# Side-chain substitutions in a minibinder against NADH-quinone oxidoreductase subunit C

The starting design is a helical minibinder of 66 residues, modelled against bacterial NADH-quinone oxidoreductase subunit C. All structures here, and all verdicts on whether a change strengthens, weakens or maintains binding, come from computation rather than measurement.

Target sequence: MSKLLPKNQADQDRVHDLVTDMFKGYRIDRDATTETVLWLNSIAELPQVIKTLRIETGLQMDRLSDLTAYDNIDGADGPKRFVMVYQLYSMRFHSRIRVKVQVGETEKVPTITSFWRAANWLEREVYDLFGIVFEDHPDLRRIMMDERFQGHPLRKEYEMKDRQPFPDSLPVRIAARAPDLLNKE

Starting binder sequence: MYELLLEFLENFPKYKKMSKYEAFKAVFERYRERRQKFFEEGDEEGLYLLFKELMIAFYYIMRYVN

Here is the predicted structure of the unmutated complex.
């Protein structure tokens, strides 16, 4: 389906009203695309909130569309170092919700791999790029970066000179074209 | 094959005008958009290869972006 607008504005309004009623005492925002953003008060409640959003008959958020994070070192979204972002989708209602939660630099995130197998890769991706640790993840290891790339490049303070050099492993046809493409102005 | 990395290199002058952090974020967003189909298909090899392209793009950012 198209990504330009929500498929059904009435369903997005209904999700917002229902979530607002269900989650009193939570920060609830609405973005420019009318998607509800539910901010959790604690990372520890993440598995229970995910479960609630999946089974509530008016929501049925049964698909994980994406899982990512961003660096909040400037404090714009609260006092903790990172923000986890979970994008959920209802196959029944074709509606979306975004769940956000602040995470401290050394705070562990409960894994959600028991809800979606797809979370396995996405949590490893976040671990590799940000250094966020997922508690009880069945196979938490870097995808490739332990062997070649030290540090976590999506942290805002990451600098090349503070890390080891990259290994030389470029596909031959890309290596042959890269000088020309890199010199374009 | 190698579509993310080639797109990145063909648009490299744009990334050169960014900070390293902004360039990392921008190419990461391109990666996220492309990986969704591999997710939907359950294509683990495709996910791995696409992540490899992202790492190579990060290498170029570290070496050639301000």
């Amino acid at each position: 389906m198209s990504k330009l607008l929500p498929k059904n504005q009435a369903d997005q309004d209904r999700v917002h009203d229902l979530v607002t009623d269900m989650f009193k005492g939570y920060r609830i925002d609405r973005d420019a695309t009318t998607e509800t953003v539910l901010w959790l008060n604690s990372i520890a409640e993440l598995p229970q909130v995910i479960k609630t959003l999946r089974i509530e008959t008016g929501l049925q958020m049964d698909r994980l569309s994406d899982l990512t994070a961003y660096d909040n070192i400037d404090g714009a979204d609260g006092p903790k170092r990172f923000v986890m972002v979970y994008q959920l989708y209802s196959m029944r209602f074709h509606s979306r919700i975004r769940v956000k939660v602040q995470v401290g630099e050394t705070e562990k995130v409960p894994t959600i791999t028991s809800f979606w197998r797809a979370a396995n890769w996405l949590e490893r991706e976040v671990y590799d790029l940000f250094g966020i640790v997922f508690e009880d993840h069945p196979d938490l290891r870097r995808i490739m970066m332990d062997e070649r790339f030290q540090g976590h490049p999506l942290r805002k303070e990451y600098e090349m000179k503070d890390r080891q050099p990259f290994p030389d492993s470029l596909p031959v046809r890309i290596a042959a074209r890269a000088p020309d493409l890199l010199n374009k102005e | 094959m190698y579509e993310l990395l080639l797109e990145f290199l063909e648009n490299f002058p744009k990334y050169k005008k960014m900070s390293k952090y902004e360039a990392f974020k921008a190419v990461f967003e391109r990666y996220r958009e492309r990986r969704q189909k591999f997710f939907e298909e359950g294509d683990e090899e495709g996910l791995y290869l696409l992540f490899k392209e992202l790492m190579i793009a990060f290498y170029y950012i570290m070496r050639y972006v301000n």

The binder's first helix lies along target I174, L181 and L182. Its second meets the acidic target residues D66 and E125 and the hydrophobic surface around them. Its third runs from the target helix bearing W121 and L129 across loops that include M144, F149 and F166.

Each candidate is made from, and compared with, the best design so far, called the template.

## R35K

Q: What happens when lysine replaces R35 in the binder's second helix?

A: Predicted affinity falls, and the template keeps R35. Lysine retains the salt bridges to target D66 and E125 and adds contact with L122, so the contacts alone do not explain the loss. Arginine's broad guanidinium group may span these acids with better geometry.

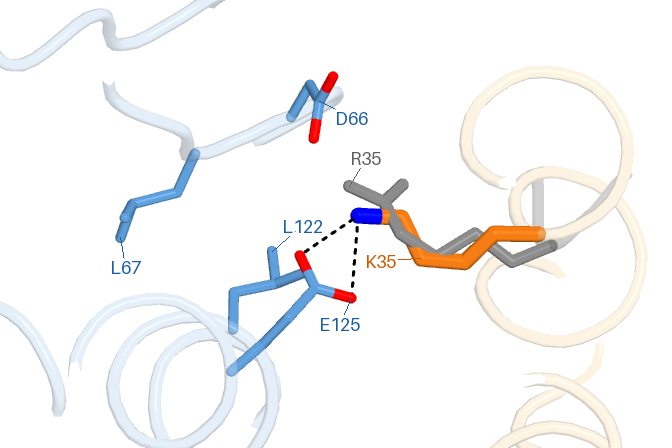
R35K, with the old side chain in gray, the new one in orange, and target D66, L67, L122 and E125 in blue. The close-ups each come from a single predicted structure, whose polar contacts are dashed; the text goes by what most predictions agree on, which may be fewer bonds.

## F51M

Q: How does methionine fare in place of F51, in the binder's third helix?

A: Predicted affinity is about the same, and F51 stays. The ring rests against target W121, E125, D128, L129 and I143, whereas methionine meets E125, I143 and M144. Binder Y59 also gains a hydrogen bond to the backbone of target P165, so new contacts may offset those lost.

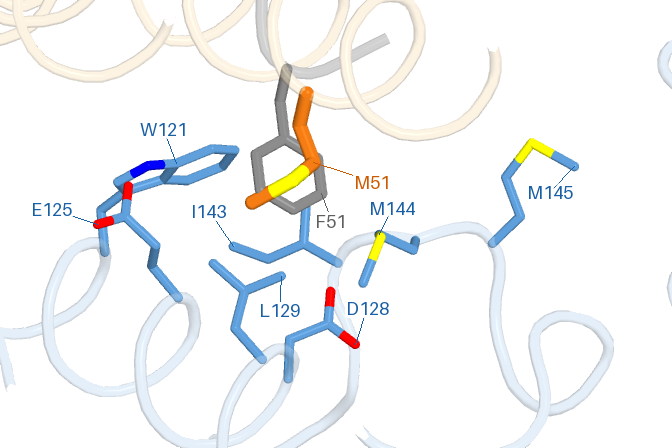
F51M among target W121, E125, L129, I143 and M144.

## L9Q

Q: What follows when L9, in the binder's first helix, becomes a polar glutamine?

A: Predicted binding holds roughly steady, and the template is unchanged. Leucine lies against target L181 and L182, while glutamine only grazes A175. The binder shifts: its L6 leaves target I174, and its F12 and Y60 leave target L182. Meanwhile binder I56 and M62 reach target F166 and E159, respectively, which may compensate.

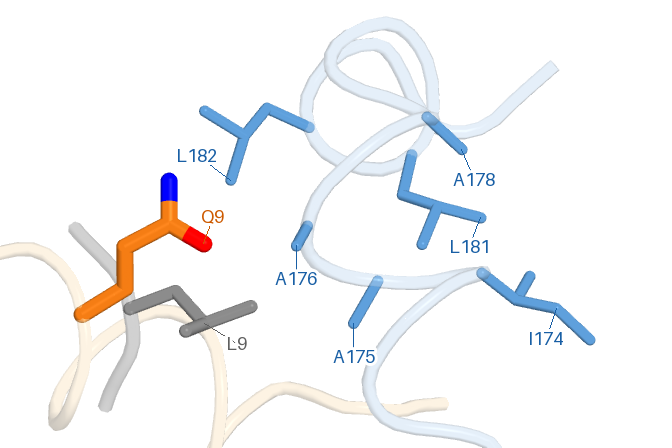
L9Q near target A175, A178, L181 and L182.

## F28Y

Q: What does adding a hydroxyl to F28 do in the binder's second helix?

A: The substitution is predicted to improve binding, and this candidate becomes the template. Phenylalanine sits against target E125, L129 and L154. Tyrosine keeps the leucine contacts and forms hydrogen bonds to target T68 and E125. It probably suits this mixed site because the ring covers hydrophobic surface while the hydroxyl satisfies the polar groups beside it.

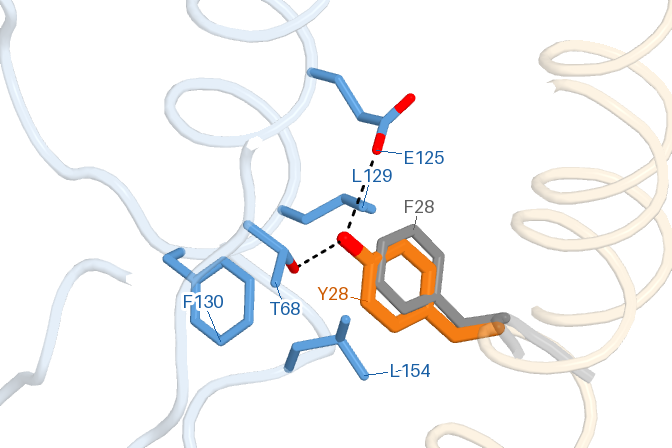
F28Y with target T68, E125, L129 and L154.

## F58V

Q: How does the design respond to valine at F58, in the binder's third helix?

A: Predicted affinity falls sharply, so F58 is retained. The ring contacts target L129, F149 and P153, but valine only brushes P153 and M160. Binder M55 also loses target F149, and binder P13 loses target E185. Valine is probably too short to fill this hydrophobic space, and its branched shape is less favorable in a helix.

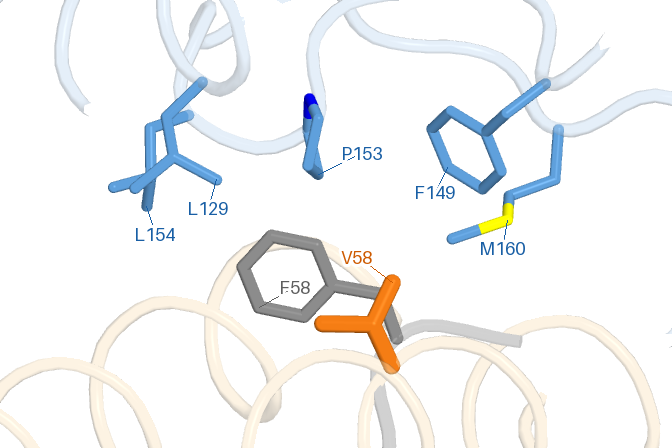
F58V with target L129, F149, P153 and M160.

## E33V

Q: What is the effect of replacing E33, in the binder's second helix, with hydrophobic valine?

A: Predicted affinity hardly moves, and E33 stays. Glutamate only skims target S2, and valine has no lasting target contact, so there seems to be little interaction to lose.

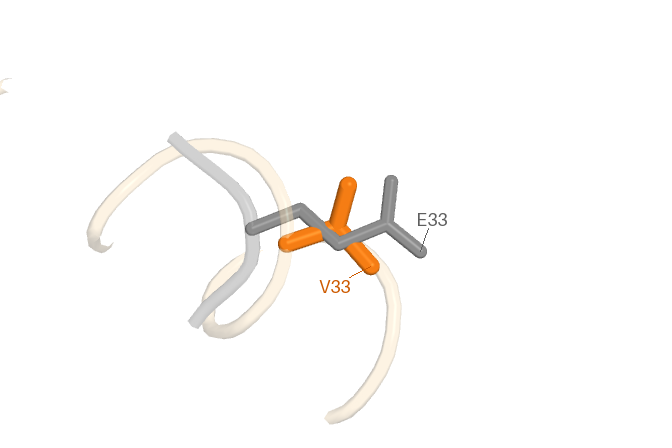
E33V, with no target residue close enough to be drawn.

## E33N

Q: What if binder E33 becomes a neutral, polar asparagine?

A: This is a comparable predicted binder, and the template stands. Asparagine gives up the marginal contact with target S2 and finds no steady partner. Binder Y59 gains contact with target F149, including a hydrogen bond to its backbone, without evident benefit. The similar results for acidic, hydrophobic and polar side chains suggest that position 33 contributes little.

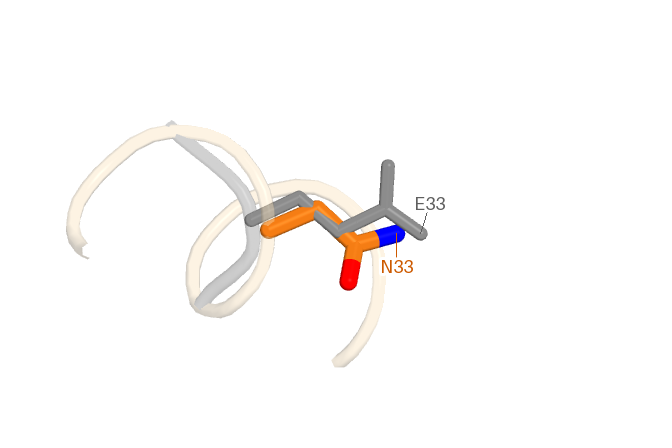
E33N, with no target residue near enough to appear.

## F39L

Q: How does leucine compare with F39 in the binder's second helix?

A: Predicted affinity rises, and L39 joins Y28 in the template. Phenylalanine in the preceding template contacts target A118 and L122, while leucine settles against W121 and L122. Target W121 also gains a hydrogen bond from binder Y31 and loses contact with binder Y48. The smaller hydrophobic side chain may fit this target helix more comfortably, though no single contact clearly accounts for the gain.

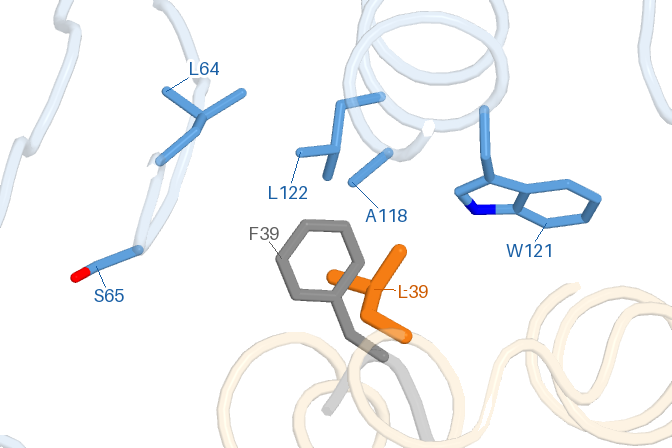
F39L beside target A118, W121 and L122.

## F12L

Q: What does a phenylalanine-to-leucine substitution do at position 12, in the binder's first helix?

A: Predicted binding is essentially unchanged, and F12 remains. Either side chain reaches target L182, although binder L9 loses that partner in this candidate. An aromatic ring appears unnecessary for this hydrophobic contact.

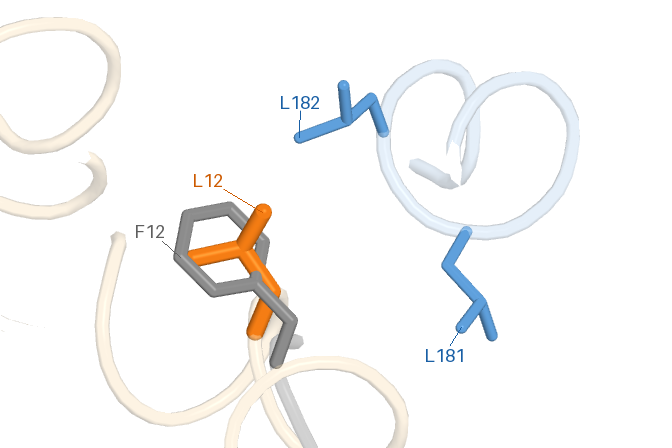
F12L beside target L181 and L182.

## E10D

Q: What comes of shortening E10, in the binder's first helix, to aspartate?

A: Predicted affinity stays level, so the substitution is not carried forward. Glutamate leans on target L181, whereas aspartate forms a salt bridge with target R177. The new charge pair may bring little net gain because charged groups must shed some bound water to meet.

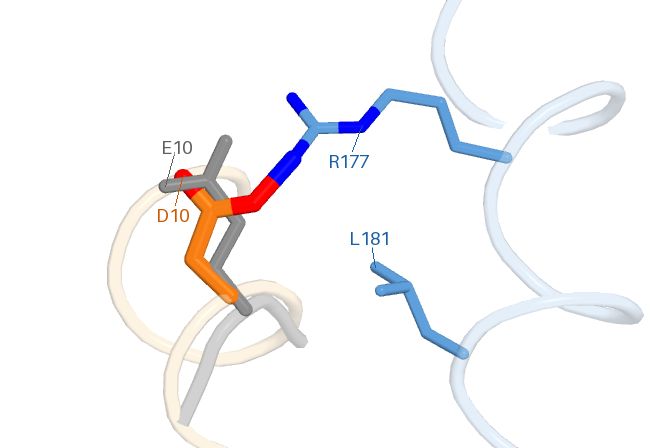
E10D with target R177 and L181.

## R32E

Q: What happens when glutamate reverses the charge of R32 in the binder's second helix?

A: This is a far poorer predicted binder, and the template keeps R32. Arginine forms a salt bridge with target D66 and rests against T68. Glutamate instead puts a negative charge near D66, probably turning attraction into repulsion. Neighboring contacts suffer too: binder Y28 loses its hydrogen bond to target T68, and target W121 loses its hydrogen bond with binder Y31 and its contact with binder L39.

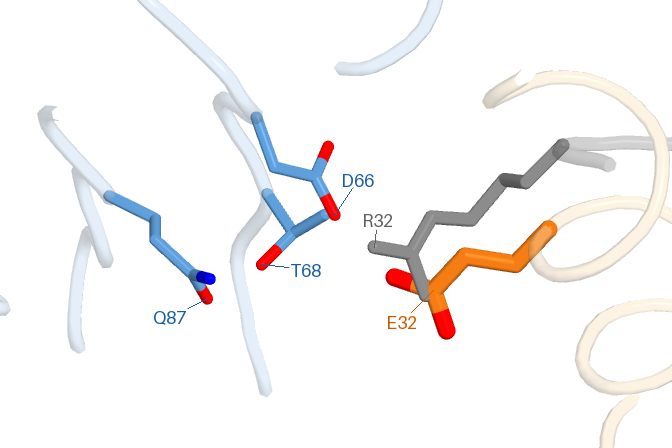
R32E with target D66, T68 and Q87.

## F24R

Q: How does arginine fare in place of F24, in the binder's second helix?

A: Predicted affinity increases, and R24 enters the template alongside Y28 and L39. Phenylalanine lies against target Y158. Arginine preserves that contact and adds hydrogen bonds to the backbone of target P153 and R155. Its long stem can cover nonpolar surface while its tip donates to loop carbonyls, which plausibly explains the gain.

Elsewhere, binder M55 gains target P153. The improvement comes even though binder Y21 loses target L154, and target W121 loses its hydrogen bond with binder Y31 and its contact with binder F51.

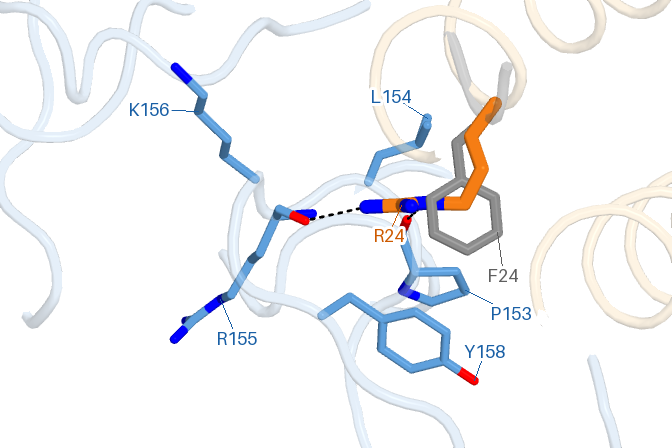
F24R beside target P153, R155 and Y158.

## R24A

Q: What if binder R24 is then trimmed to alanine?

A: The substitution is predicted to impair binding, so R24 stays. Alanine only grazes target L154, giving up the backbone hydrogen bonds and the contact with target Y158. Target M144 also exchanges binder M55 for binder Y48. This suggests that arginine's advantage comes from its own interactions, beyond simply removing the phenylalanine ring.

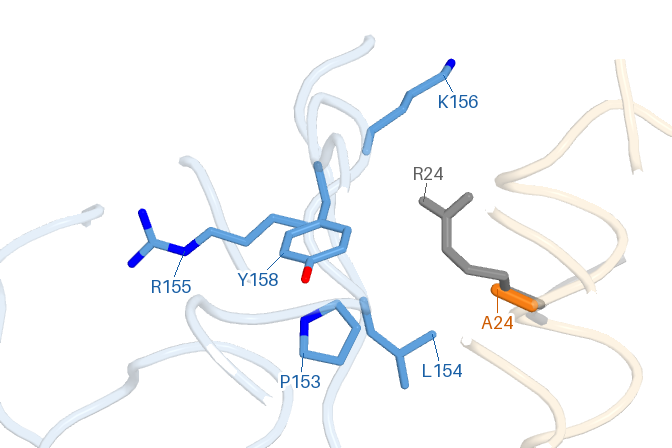
R24A beside target P153, L154, R155 and Y158.

## Y60F

Q: What does removing the hydroxyl from Y60 do in the binder's third helix?

A: Predicted affinity is much the same, and Y60 is kept. Either ring contacts target F166 and L182, and binder M62 picks up target E159 in this candidate. Unlike the hydroxyl of binder Y28, this one has no hydrogen-bond partner on the target, which may be why it is dispensable.

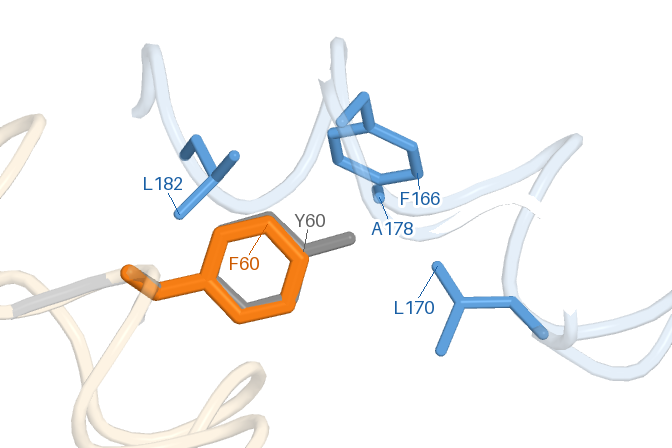
Y60F among target F166, L170, A178 and L182.

## K25V

Q: How does the design respond when K25, in the binder's second helix, becomes valine?

A: Predicted binding shows no clear change, and the template stands. Lysine and valine each make only glancing contact with target L154. A hydrophobic side chain apparently adds little when it covers so little of the target.

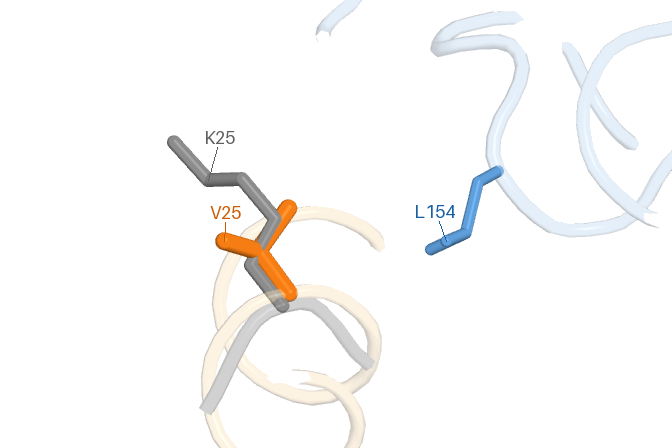
K25V near target L154.

## R63K

Q: What is the effect of lysine at R63, in the binder's third helix?

A: The candidate is a similar predicted binder, and R63 remains. Either side chain just brushes target M160. The same substitution is costly at binder position 35, but here arginine has no salt bridge to the target, so its shape probably matters less.

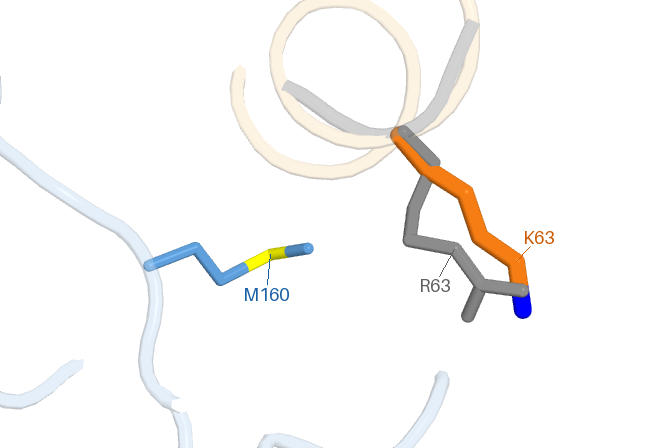
Binder R63K near target M160.

## Y60L

Q: What if binder Y60 trades its aromatic side chain for leucine?

A: Predicted affinity is roughly preserved, and the template keeps Y60. Leucine holds the contact with target F166 but no longer reaches L182. Since tyrosine, phenylalanine and leucine fare alike, modest hydrophobic contact seems sufficient here.

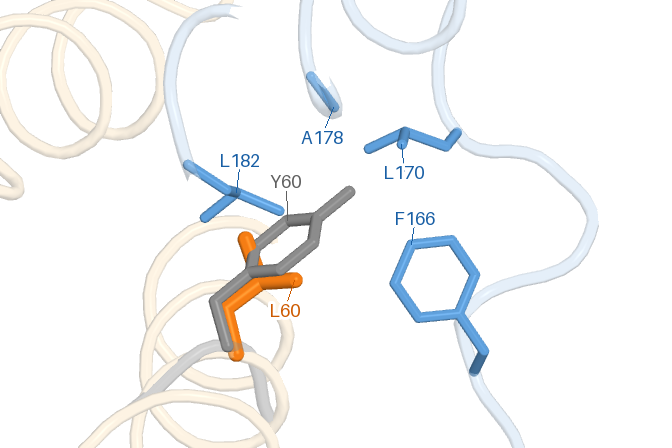
Y60L among target F166, L170, A178 and L182.

## L9W

Q: How does a bulky tryptophan compare with L9 in the binder's first helix?

A: Predicted affinity changes little, and L9 stays. Leucine contacts target A178, L181 and L182, while tryptophan contacts I174, A178 and L181. Binder P13 loses target K184, and binder Y60 loses target L182. Together with L9Q, this suggests that the region accepts several arrangements without favoring one.

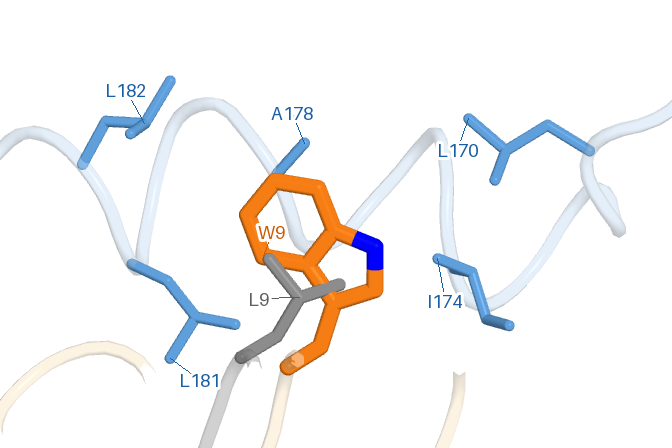
L9W with target I174, A178, L181 and L182.

## F24R, F28Y and F39L together

The best design of the series carries F24R, F28Y and F39L, all in the second helix. It is a far better predicted binder than the starting design, and its interface is modelled with confidence.

Final binder sequence: MYELLLEFLENFPKYKKMSKYEARKAVYERYRERRQKFLEEGDEEGLYLLFKELMIAFYYIMRYVN

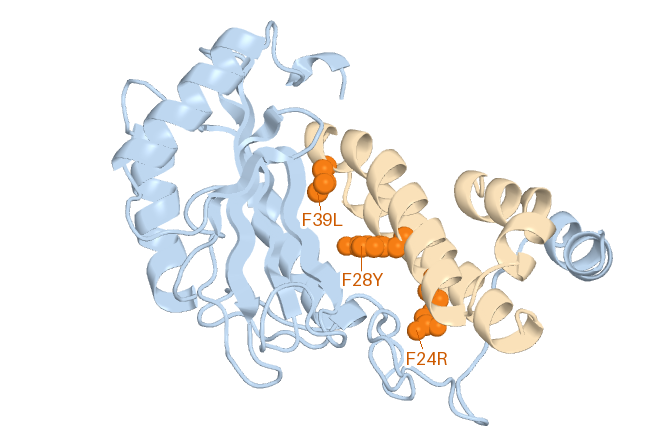
The whole final complex, with the target in pale blue, the binder in pale orange, and binder R24, Y28 and L39 as orange spheres.

## What the predictions favor for this target

Along the binder's second helix, the predictions favor side chains that match the target's polar groups. Arginines at 32 and 35 pair with target D66, and the latter also with E125. Tyrosine at 28 covers target L129 and L154 while hydrogen bonding to T68 and E125. Arginine at 24 reaches the backbone of target P153 and R155 while lying against Y158.

Hydrophobic size is best judged site by site. Leucine is preferred to phenylalanine at binder position 39, beside target L122, whereas phenylalanine is strongly preferred to valine at 58, beside target P153. Binder positions 9, 10, 12, 25, 33, 51, 60 and 63 tolerate the substitutions tried, with no clear predicted gain.

The predictions argue most strongly against a negative charge at binder position 32 and a small side chain such as valine at 58. They also disfavor lysine at 35 and alanine at 24.